# Mutating an antibody against a transcriptional repressor

The target was a transcriptional repressor: MTDSKGVDAGLLQTRYRLTKQRAAILRALEDGAHLTAEAIHERVRAELPAVSLGTIYRTLDILRAIGLVQVFAHGGAARYEAALDKHHHLVCVACNEIVNVPAPQVAALALAIAQDNRYSGVDATLTVNGRCARCAGLARNGTGGD

The starting antibody Fv, numbered sequentially along each chain, was: VH: QVQLQESGPGLVKPSETLSLTCTVSGFISWIYSYHWVRQAPGKGLEWLGVIYLSTYPTYNTPFTSRLTISVDTSKNQFSLKLSSVTAADTAVYYCARGPDQSLKHWGQGTLVTVSS VL: EIVLTQSPDFQSVTPKEKVTITCRASQSVKIFLHWYQQKPDQSPKLLINHAFLLRSGIPSRFSGSGSGTDFTLTINSLEAEDAATYYCQQSESEPWTFGQGTKLEIK

Modelled complex:
Amino acid sequence: MTDSKGVDAGLLQTRYRLTKQRAAILRALEDGAHLTAEAIHERVRAELPAVSLGTIYRTLDILRAIGLVQVFAHGGAARYEAALDKHHHLVCVACNEIVNVPAPQVAALALAIAQDNRYSGVDATLTVNGRCARCAGLARNGTGGD
Amino acid sequence: QVQLQESGPGLVKPSETLSLTCTVSGFISWIYSYHWVRQAPGKGLEWLGVIYLSTYPTYNTPFTSRLTISVDTSKNQFSLKLSSVTAADTAVYYCARGPDQSLKHWGQGTLVTVSS
Amino acid sequence: EIVLTQSPDFQSVTPKEKVTITCRASQSVKIFLHWYQQKPDQSPKLLINHAFLLRSGIPSRFSGSGSGTDFTLTINSLEAEDAATYYCQQSESEPWTFGQGTKLEIK
Repeated sequence: MTDSKGVDAGLLQTRYRLTKQRAAILRALEDGAHLTAEAIHERVRAELPAVSLGTIYRTLDILRAIGLVQVFAHGGAARYEAALDKHHHLVCVACNEIVNVPAPQVAALALAIAQDNRYSGVDATLTVNGRCARCAGLARNGTGGD
Repeated sequence: QVQLQESGPGLVKPSETLSLTCTVSGFISWIYSYHWVRQAPGKGLEWLGVIYLSTYPTYNTPFTSRLTISVDTSKNQFSLKLSSVTAADTAVYYCARGPDQSLKHWGQGTLVTVSS
Repeated sequence: EIVLTQSPDFQSVTPKEKVTITCRASQSVKIFLHWYQQKPDQSPKLLINHAFLLRSGIPSRFSGSGSGTDFTLTINSLEAEDAATYYCQQSESEPWTFGQGTKLEIK
């Protein structure tokens, strides 16, 4: 995997030219989307009808290499997300839905722990596993509970 | 399409508390942070504060002693209270939210006038 | 707090002109700089997030560039509907701050 930690924003702008394909992929991943390459392809085709799935994979590799996209393995299929902001995940163990949450207090906790133990260069990620509202039975309609 | 709508009194007397509520047409979703922004007549935009996860507000420095932002998830609302108002607090007040450190969704704004 | 200074404060423009608005931050905000359009008596509308990412549904004549302290919003061929006030906003550090605004009017 790439050593993508701490890439300077100025370096990203210099090394990375934002082509139509790259911009379209980042738009497909807006609003905290977690998409397979195939789902990204479908969304990008709305803007770029001739784009191939192969171009999507190659462009995703470029975006990962420069730190603008991350891959997250969930439910056996790779899912991609924009890596512009630090965020954390809620994962439904029943339907495998992934939801981004900002949770800035995680960074503060991580820093405090690191300082107490004289660690530097700290990065922390929180994943919360549970059942979403739909899978917890809020979508039942007159069927009665088991 | 989500909609945010501000509500509350349009006129508040000096020294009293300005109280506004923002109603979210869907539900409060924790992929968003929830913000208040104001704009004095003829002036620019001023960020007031944000609340994360229902229980974690942060405020712009001049407002830390006067401002409270809170959430009522059961009503899909978040609220602003600004105490000890003066004429300088006359502004259009906006609620807004976004998932990625920018403000994608905005209410239409409500004018609050502070006058005797 | 991080001060954002826009230039110009006001510009009178004709349709089809290329318009450039700058935003300068008092310290680095990396790419955490966003652009909004506000028409009279309307709420702000997000145009560009993270310096260069054009939002879905925004016309392609808008583009953003920059990083660190110097940022630019460009309208390549101005249309009459683009008459509005434009704001930059940073989210690198709380408190979040806005620039003072740039008002564009049609001649």

Every structure and binding effect described here was computed, not measured.

## Charged residues in CDR-H3 and CDR-L2

The first step combined heavy-chain D100R with light-chain R55H. Predicted affinity diminished versus the reference, meaning the best design so far, which here was the starting antibody.

Heavy-chain Asp100 had sat near two like charges, target Asp31 and Asp85, so an arginine there might have relieved repulsion. Light-chain Arg55, however, had formed salt bridges with target Glu30 and Asp31, and histidine is shorter and mostly uncharged at neutral pH. Losing those bridges may have outweighed any benefit, but D100R/R55H could not be placed reliably on the target, and the effects of the two mutations could not be separated. Neither was kept.

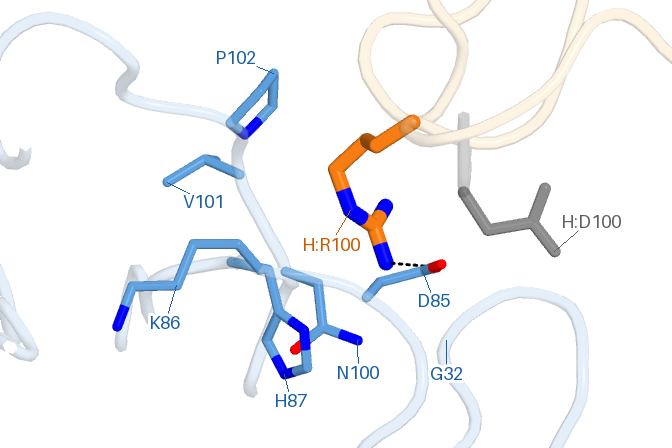
Heavy-chain D100R, with the old side chain in gray, the new one in orange and target residues, including Asp85, Lys86 and His87, in blue. In every panel, a dashed line is a polar contact in that particular model; the description keeps to bonds found in a majority of the models.

## Aromatic residues in CDR-H2 and CDR-L2

The next step paired heavy-chain Y52V with light-chain H50W. The Y52V/H50W variant showed poorer predicted binding and was set aside.

In the reference, heavy-chain Tyr52 lay against target Pro102 and Pro104, while light-chain His50 touched target Leu84 and hydrogen-bonded to Asp85. Valine offers less surface than tyrosine, and tryptophan presents its hydrogen-bond donor on a bulkier ring system than histidine. Either change could have disturbed the fit, although the variant's structure was too uncertain to show how.

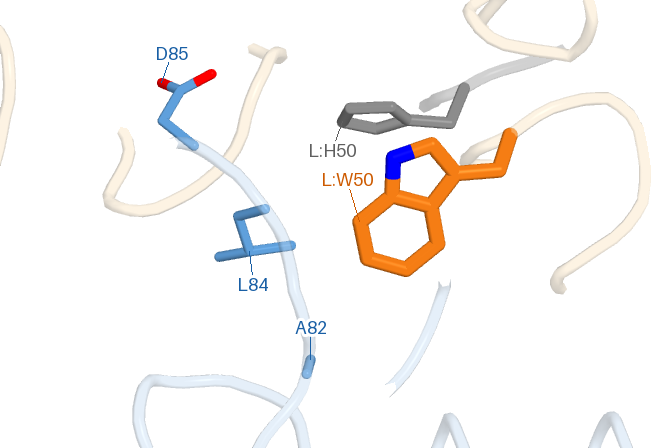
Light-chain H50W beside target Ala82, Leu84 and Asp85.

Heavy-chain Y52V was then tried alone. The model said it weakened the interface, so the tyrosine stayed.

Aromatic rings stack well against prolines, and a short, branched valine probably could not cover target Pro102 and Pro104 in the same way. No dependable structure confirmed this. The step did show that Y52V was unfavorable by itself, leaving the separate effect of light-chain H50W unknown.

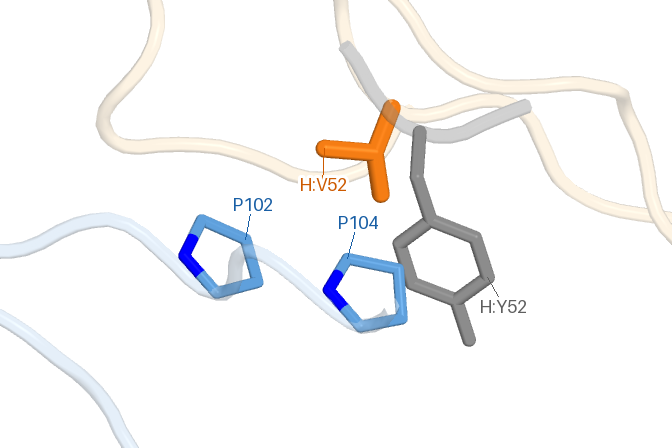
Heavy-chain Y52V beside target Pro102 and Pro104.

## Glancing contacts in CDR-L2 and CDR-H1

Light-chain L54E came next, and computed affinity fell relative to the reference.

Light-chain Leu54 had only grazed Arg27, on a target helix. Glutamate might seem a natural partner for that arginine, but the same stretch of the target also carries Glu30 and Asp31, which could repel an added acid. With the variant's placement unresolved, the contacts did not settle the cause.

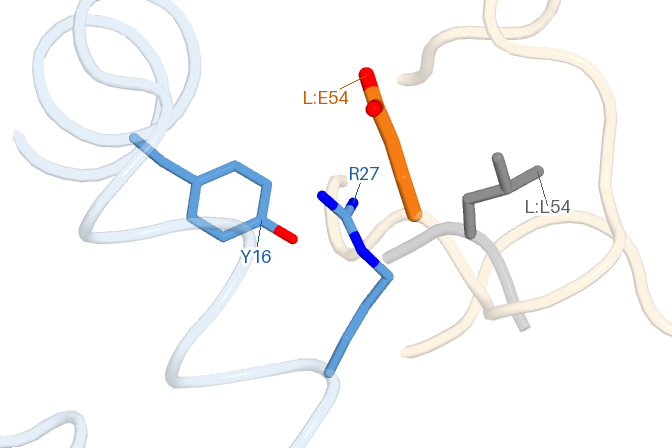
Light-chain L54E with target Tyr16 and Arg27.

The heavy-chain W30S variant showed poorer modelled binding than the reference.

Heavy-chain Trp30 had brushed target Asn100, Val101 and Pro102, where a strand runs into a loop. The new contacts could not be established, but a small, polar serine plausibly gave up what little nonpolar contact the tryptophan had provided.

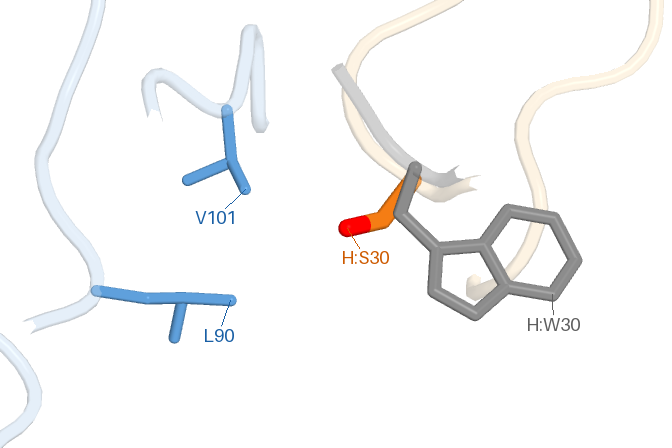
Heavy-chain W30S with target Leu90 and Val101.

## Around target Glu30 and Asp31

The following step introduced heavy-chain P99Y, which the model said weakened the interface.

Heavy-chain Pro99 had rested against target Asp31. Proline restricts the backbone, so its replacement may have loosened CDR-H3, or the large tyrosine may have lacked room. The predicted structure was not reliable enough to distinguish these explanations.

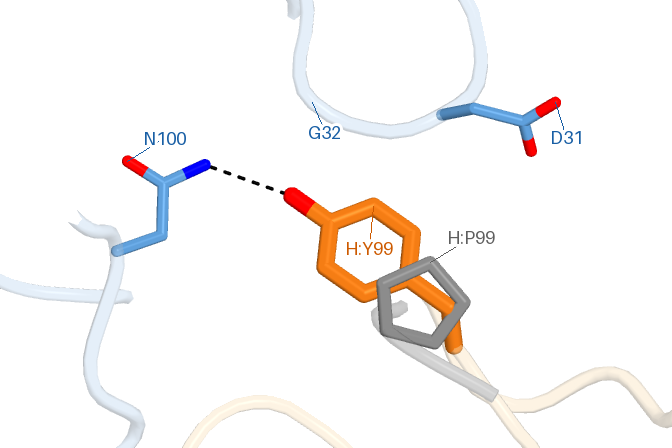
Heavy-chain P99Y near target Asp31, Gly32 and Asn100.

With light-chain R55Q, predicted affinity diminished, and the starting antibody remained the reference.

Glutamine can form hydrogen bonds, but it lacks the positive charge that let light-chain Arg55 pair with target Glu30 and Asp31. Although no clear binding arrangement emerged, the result suggested that polarity alone was insufficient opposite these acids.

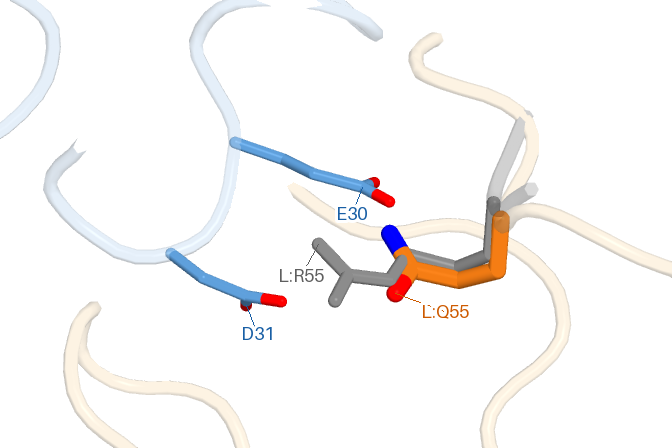
Light-chain R55Q, laid onto the reference's pose, with target Glu30 and Asp31.

## The target strand at Val99 to Val101

The heavy-chain W30V variant showed better predicted binding and became the reference.

Where tryptophan had only skimmed the strand, heavy-chain Val30 packed against target Val101. The antibody also shifted. The backbone of heavy-chain Ser54 gained a hydrogen bond to target Gln105, and light-chain Ile31 reached target Val7, while heavy-chain Tyr56 lost its contacts with target Pro104 and Gln105.

Together with the serine result, this suggested a preference for a side chain that was both compact and hydrophobic, since shrinking it had not been enough. Some of the gain may also have come from the repositioning.

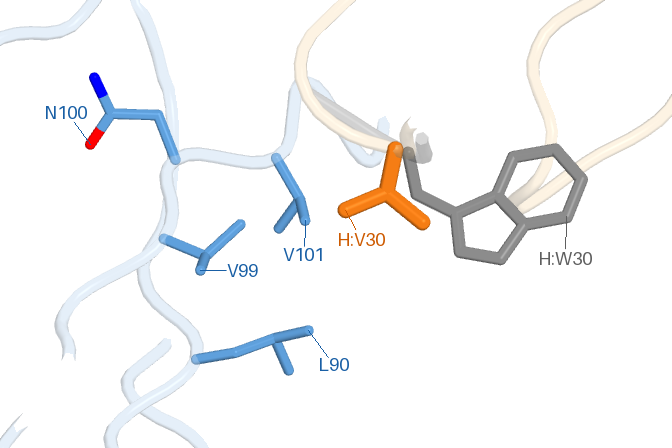
Heavy-chain W30V with target Leu90, Val99, Asn100 and Val101.

## The target's acidic loop and C-terminal tail

Light-chain R55A was made in the new reference. The model said it greatly weakened the interface, and it was discarded.

Light-chain Arg55 had been lying against target Glu30 as well as forming salt bridges to Glu30 and Asp31. Alanine has neither the reach nor the charge for this role, and the variant had no trustworthy placement. Like the glutamine result, this pointed to a need for a long, positive side chain.

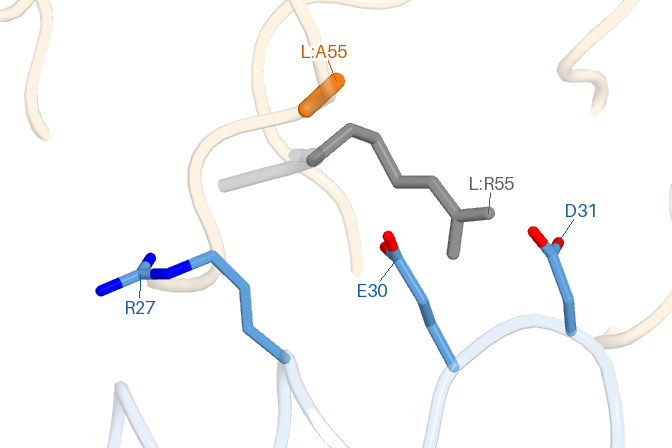
Light-chain R55A with target Arg27, Glu30 and Asp31.

For heavy-chain F27T, computed affinity dropped below that of the reference.

Heavy-chain Phe27 had contacted Gly142, Thr143 and Gly144 near the end of the target chain. Glycines leave backbone exposed for a flat ring to lie on, and threonine would cover less of it. This explanation was tentative, because such tails are often flexible and the variant's contacts were uncertain. The phenylalanine, which stayed, may also have supported the shape of CDR-H1.

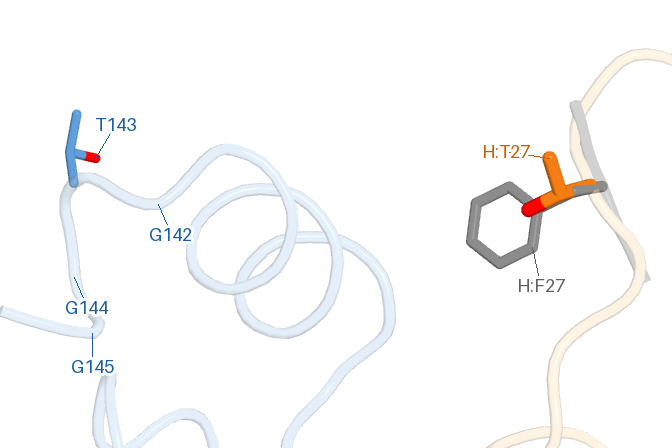
Heavy-chain F27T with target Gly142, Thr143, Gly144 and Gly145.

## The target loop at Leu84 and Asp85

The light-chain H50Y variant showed better modelled binding, and the mutation joined heavy-chain W30V in the reference.

Light-chain Tyr50 preserved the histidine's contact with target Leu84 and its hydrogen bond to Asp85, and added packing against Asp85. Elsewhere, heavy-chain Ser54 gained a hydrogen bond to the backbone of target Pro102, while light-chain Ile31 lost touch with target Val7. Tyrosine probably suited this loop because its ring covered more surface while its hydroxyl could still donate a hydrogen bond.

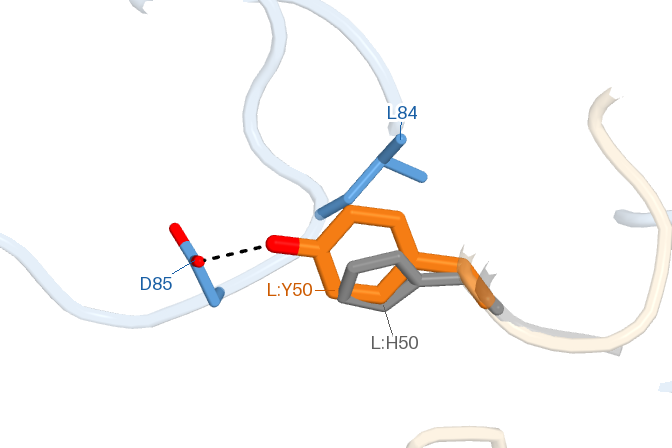
Light-chain H50Y with target Leu84 and Asp85.

The next step introduced light-chain F32K/L54T. The model said the pair strengthened the interface, and both mutations were carried forward.

Light-chain Phe32 had packed against target Asp85, whereas Lys32 made only marginal contact with target Leu84. Light-chain Thr54 kept the backbone hydrogen bond to target Arg27 that Leu54 had by then acquired, and the antibody shifted again. Lysine might have complemented the nearby negative charge, but no salt bridge appeared. The contacts did not explain the gain, and neither mutation could be credited alone.

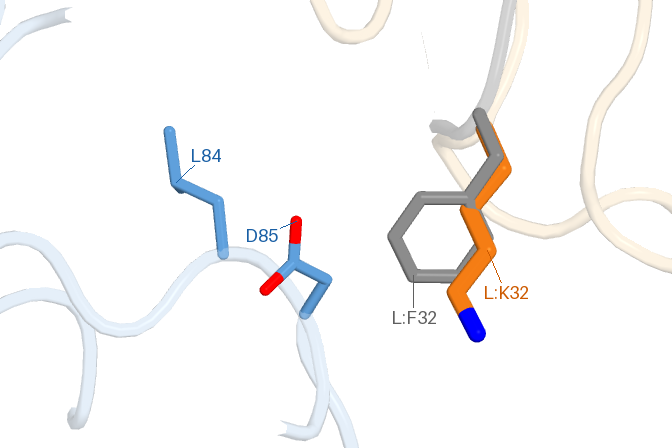
Light-chain F32K with target Leu84 and Asp85.

With light-chain Y50Q, predicted affinity diminished sharply versus the reference, so Tyr50 was retained.

The tyrosine had both covered target Leu84 and Asp85 and hydrogen-bonded to the latter. Glutamine can donate a hydrogen bond too, but it is flexible and has no ring. Its contacts could not be assigned with confidence, though the large loss suggested that the ring's shape mattered.

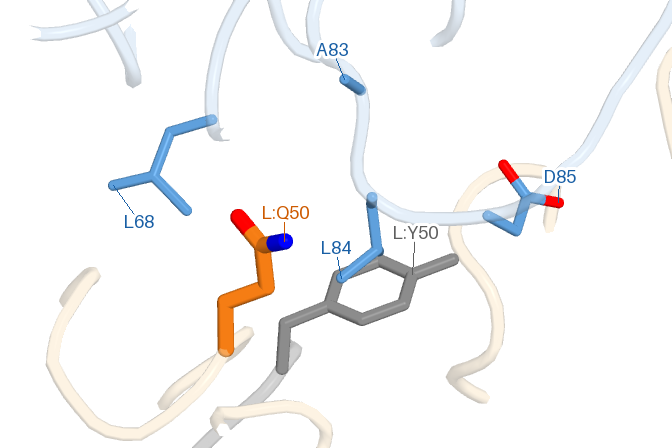
Light-chain Y50Q with target Leu68, Ala83, Leu84 and Asp85.

## CDR-L2 at target Leu18

The light-chain F52P variant showed far poorer predicted binding and was not kept.

Light-chain Pro52 still touched target Leu18, as Phe52 had, but the antibody moved and light-chain Ser56 lost its packing against target Arg27. Proline has less hydrophobic surface than phenylalanine and constrains the backbone, so it may have distorted a loop that carried several contacts.

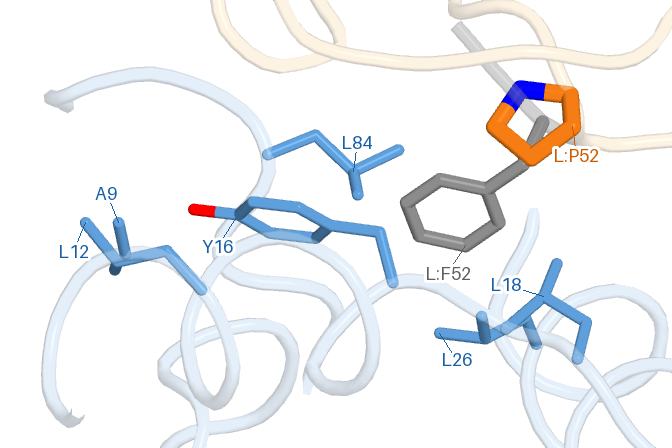
Light-chain F52P with target residues including Tyr16, Leu18 and Leu26.

## The whole interface

The best design carried heavy-chain W30V and light-chain F32K/H50Y/L54T. It was predicted to bind far better than the starting antibody, with moderate confidence in its modelled interface.

Its sequence was: VH: QVQLQESGPGLVKPSETLSLTCTVSGFISVIYSYHWVRQAPGKGLEWLGVIYLSTYPTYNTPFTSRLTISVDTSKNQFSLKLSSVTAADTAVYYCARGPDQSLKHWGQGTLVTVSS VL: EIVLTQSPDFQSVTPKEKVTITCRASQSVKIKLHWYQQKPDQSPKLLINYAFLTRSGIPSRFSGSGSGTDFTLTINSLEAEDAATYYCQQSESEPWTFGQGTKLEIK

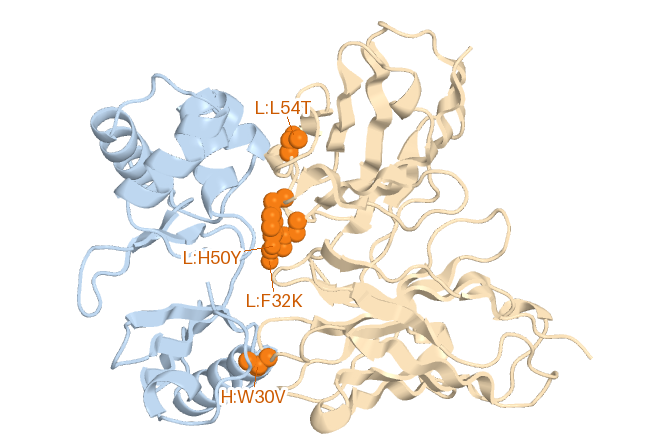
The final complex, with the target in pale blue, the antibody in pale orange and the side chains that differ from the start as orange spheres.

On the light chain, the predictions favored a CDR-L2 combining charge with aromatic packing: Arg55 opposite target Glu30 and Asp31, Tyr50 with its ring and hydroxyl at target Leu84 and Asp85, and Phe52 against target Leu18. The largest predicted losses came at these three positions. Light-chain Lys32 and Thr54 were supported only as a pair.

On the heavy chain, the predictions favored a compact, hydrophobic Val30 against target Val101, an aromatic Tyr52 across target Pro102 and Pro104, Pro99 beside target Asp31, and Phe27 near the target's tail. Heavy-chain Lys104 also formed a salt bridge with target Asp31, but was never varied.

The changes to avoid, by these predictions, were removing the charge of light-chain Arg55, placing glutamate at light-chain position 54 or serine at heavy-chain position 30, putting a bulky ring in place of heavy-chain Pro99, and stripping the aromatic rings from light-chain positions 50 and 52 or heavy-chain positions 27 and 52.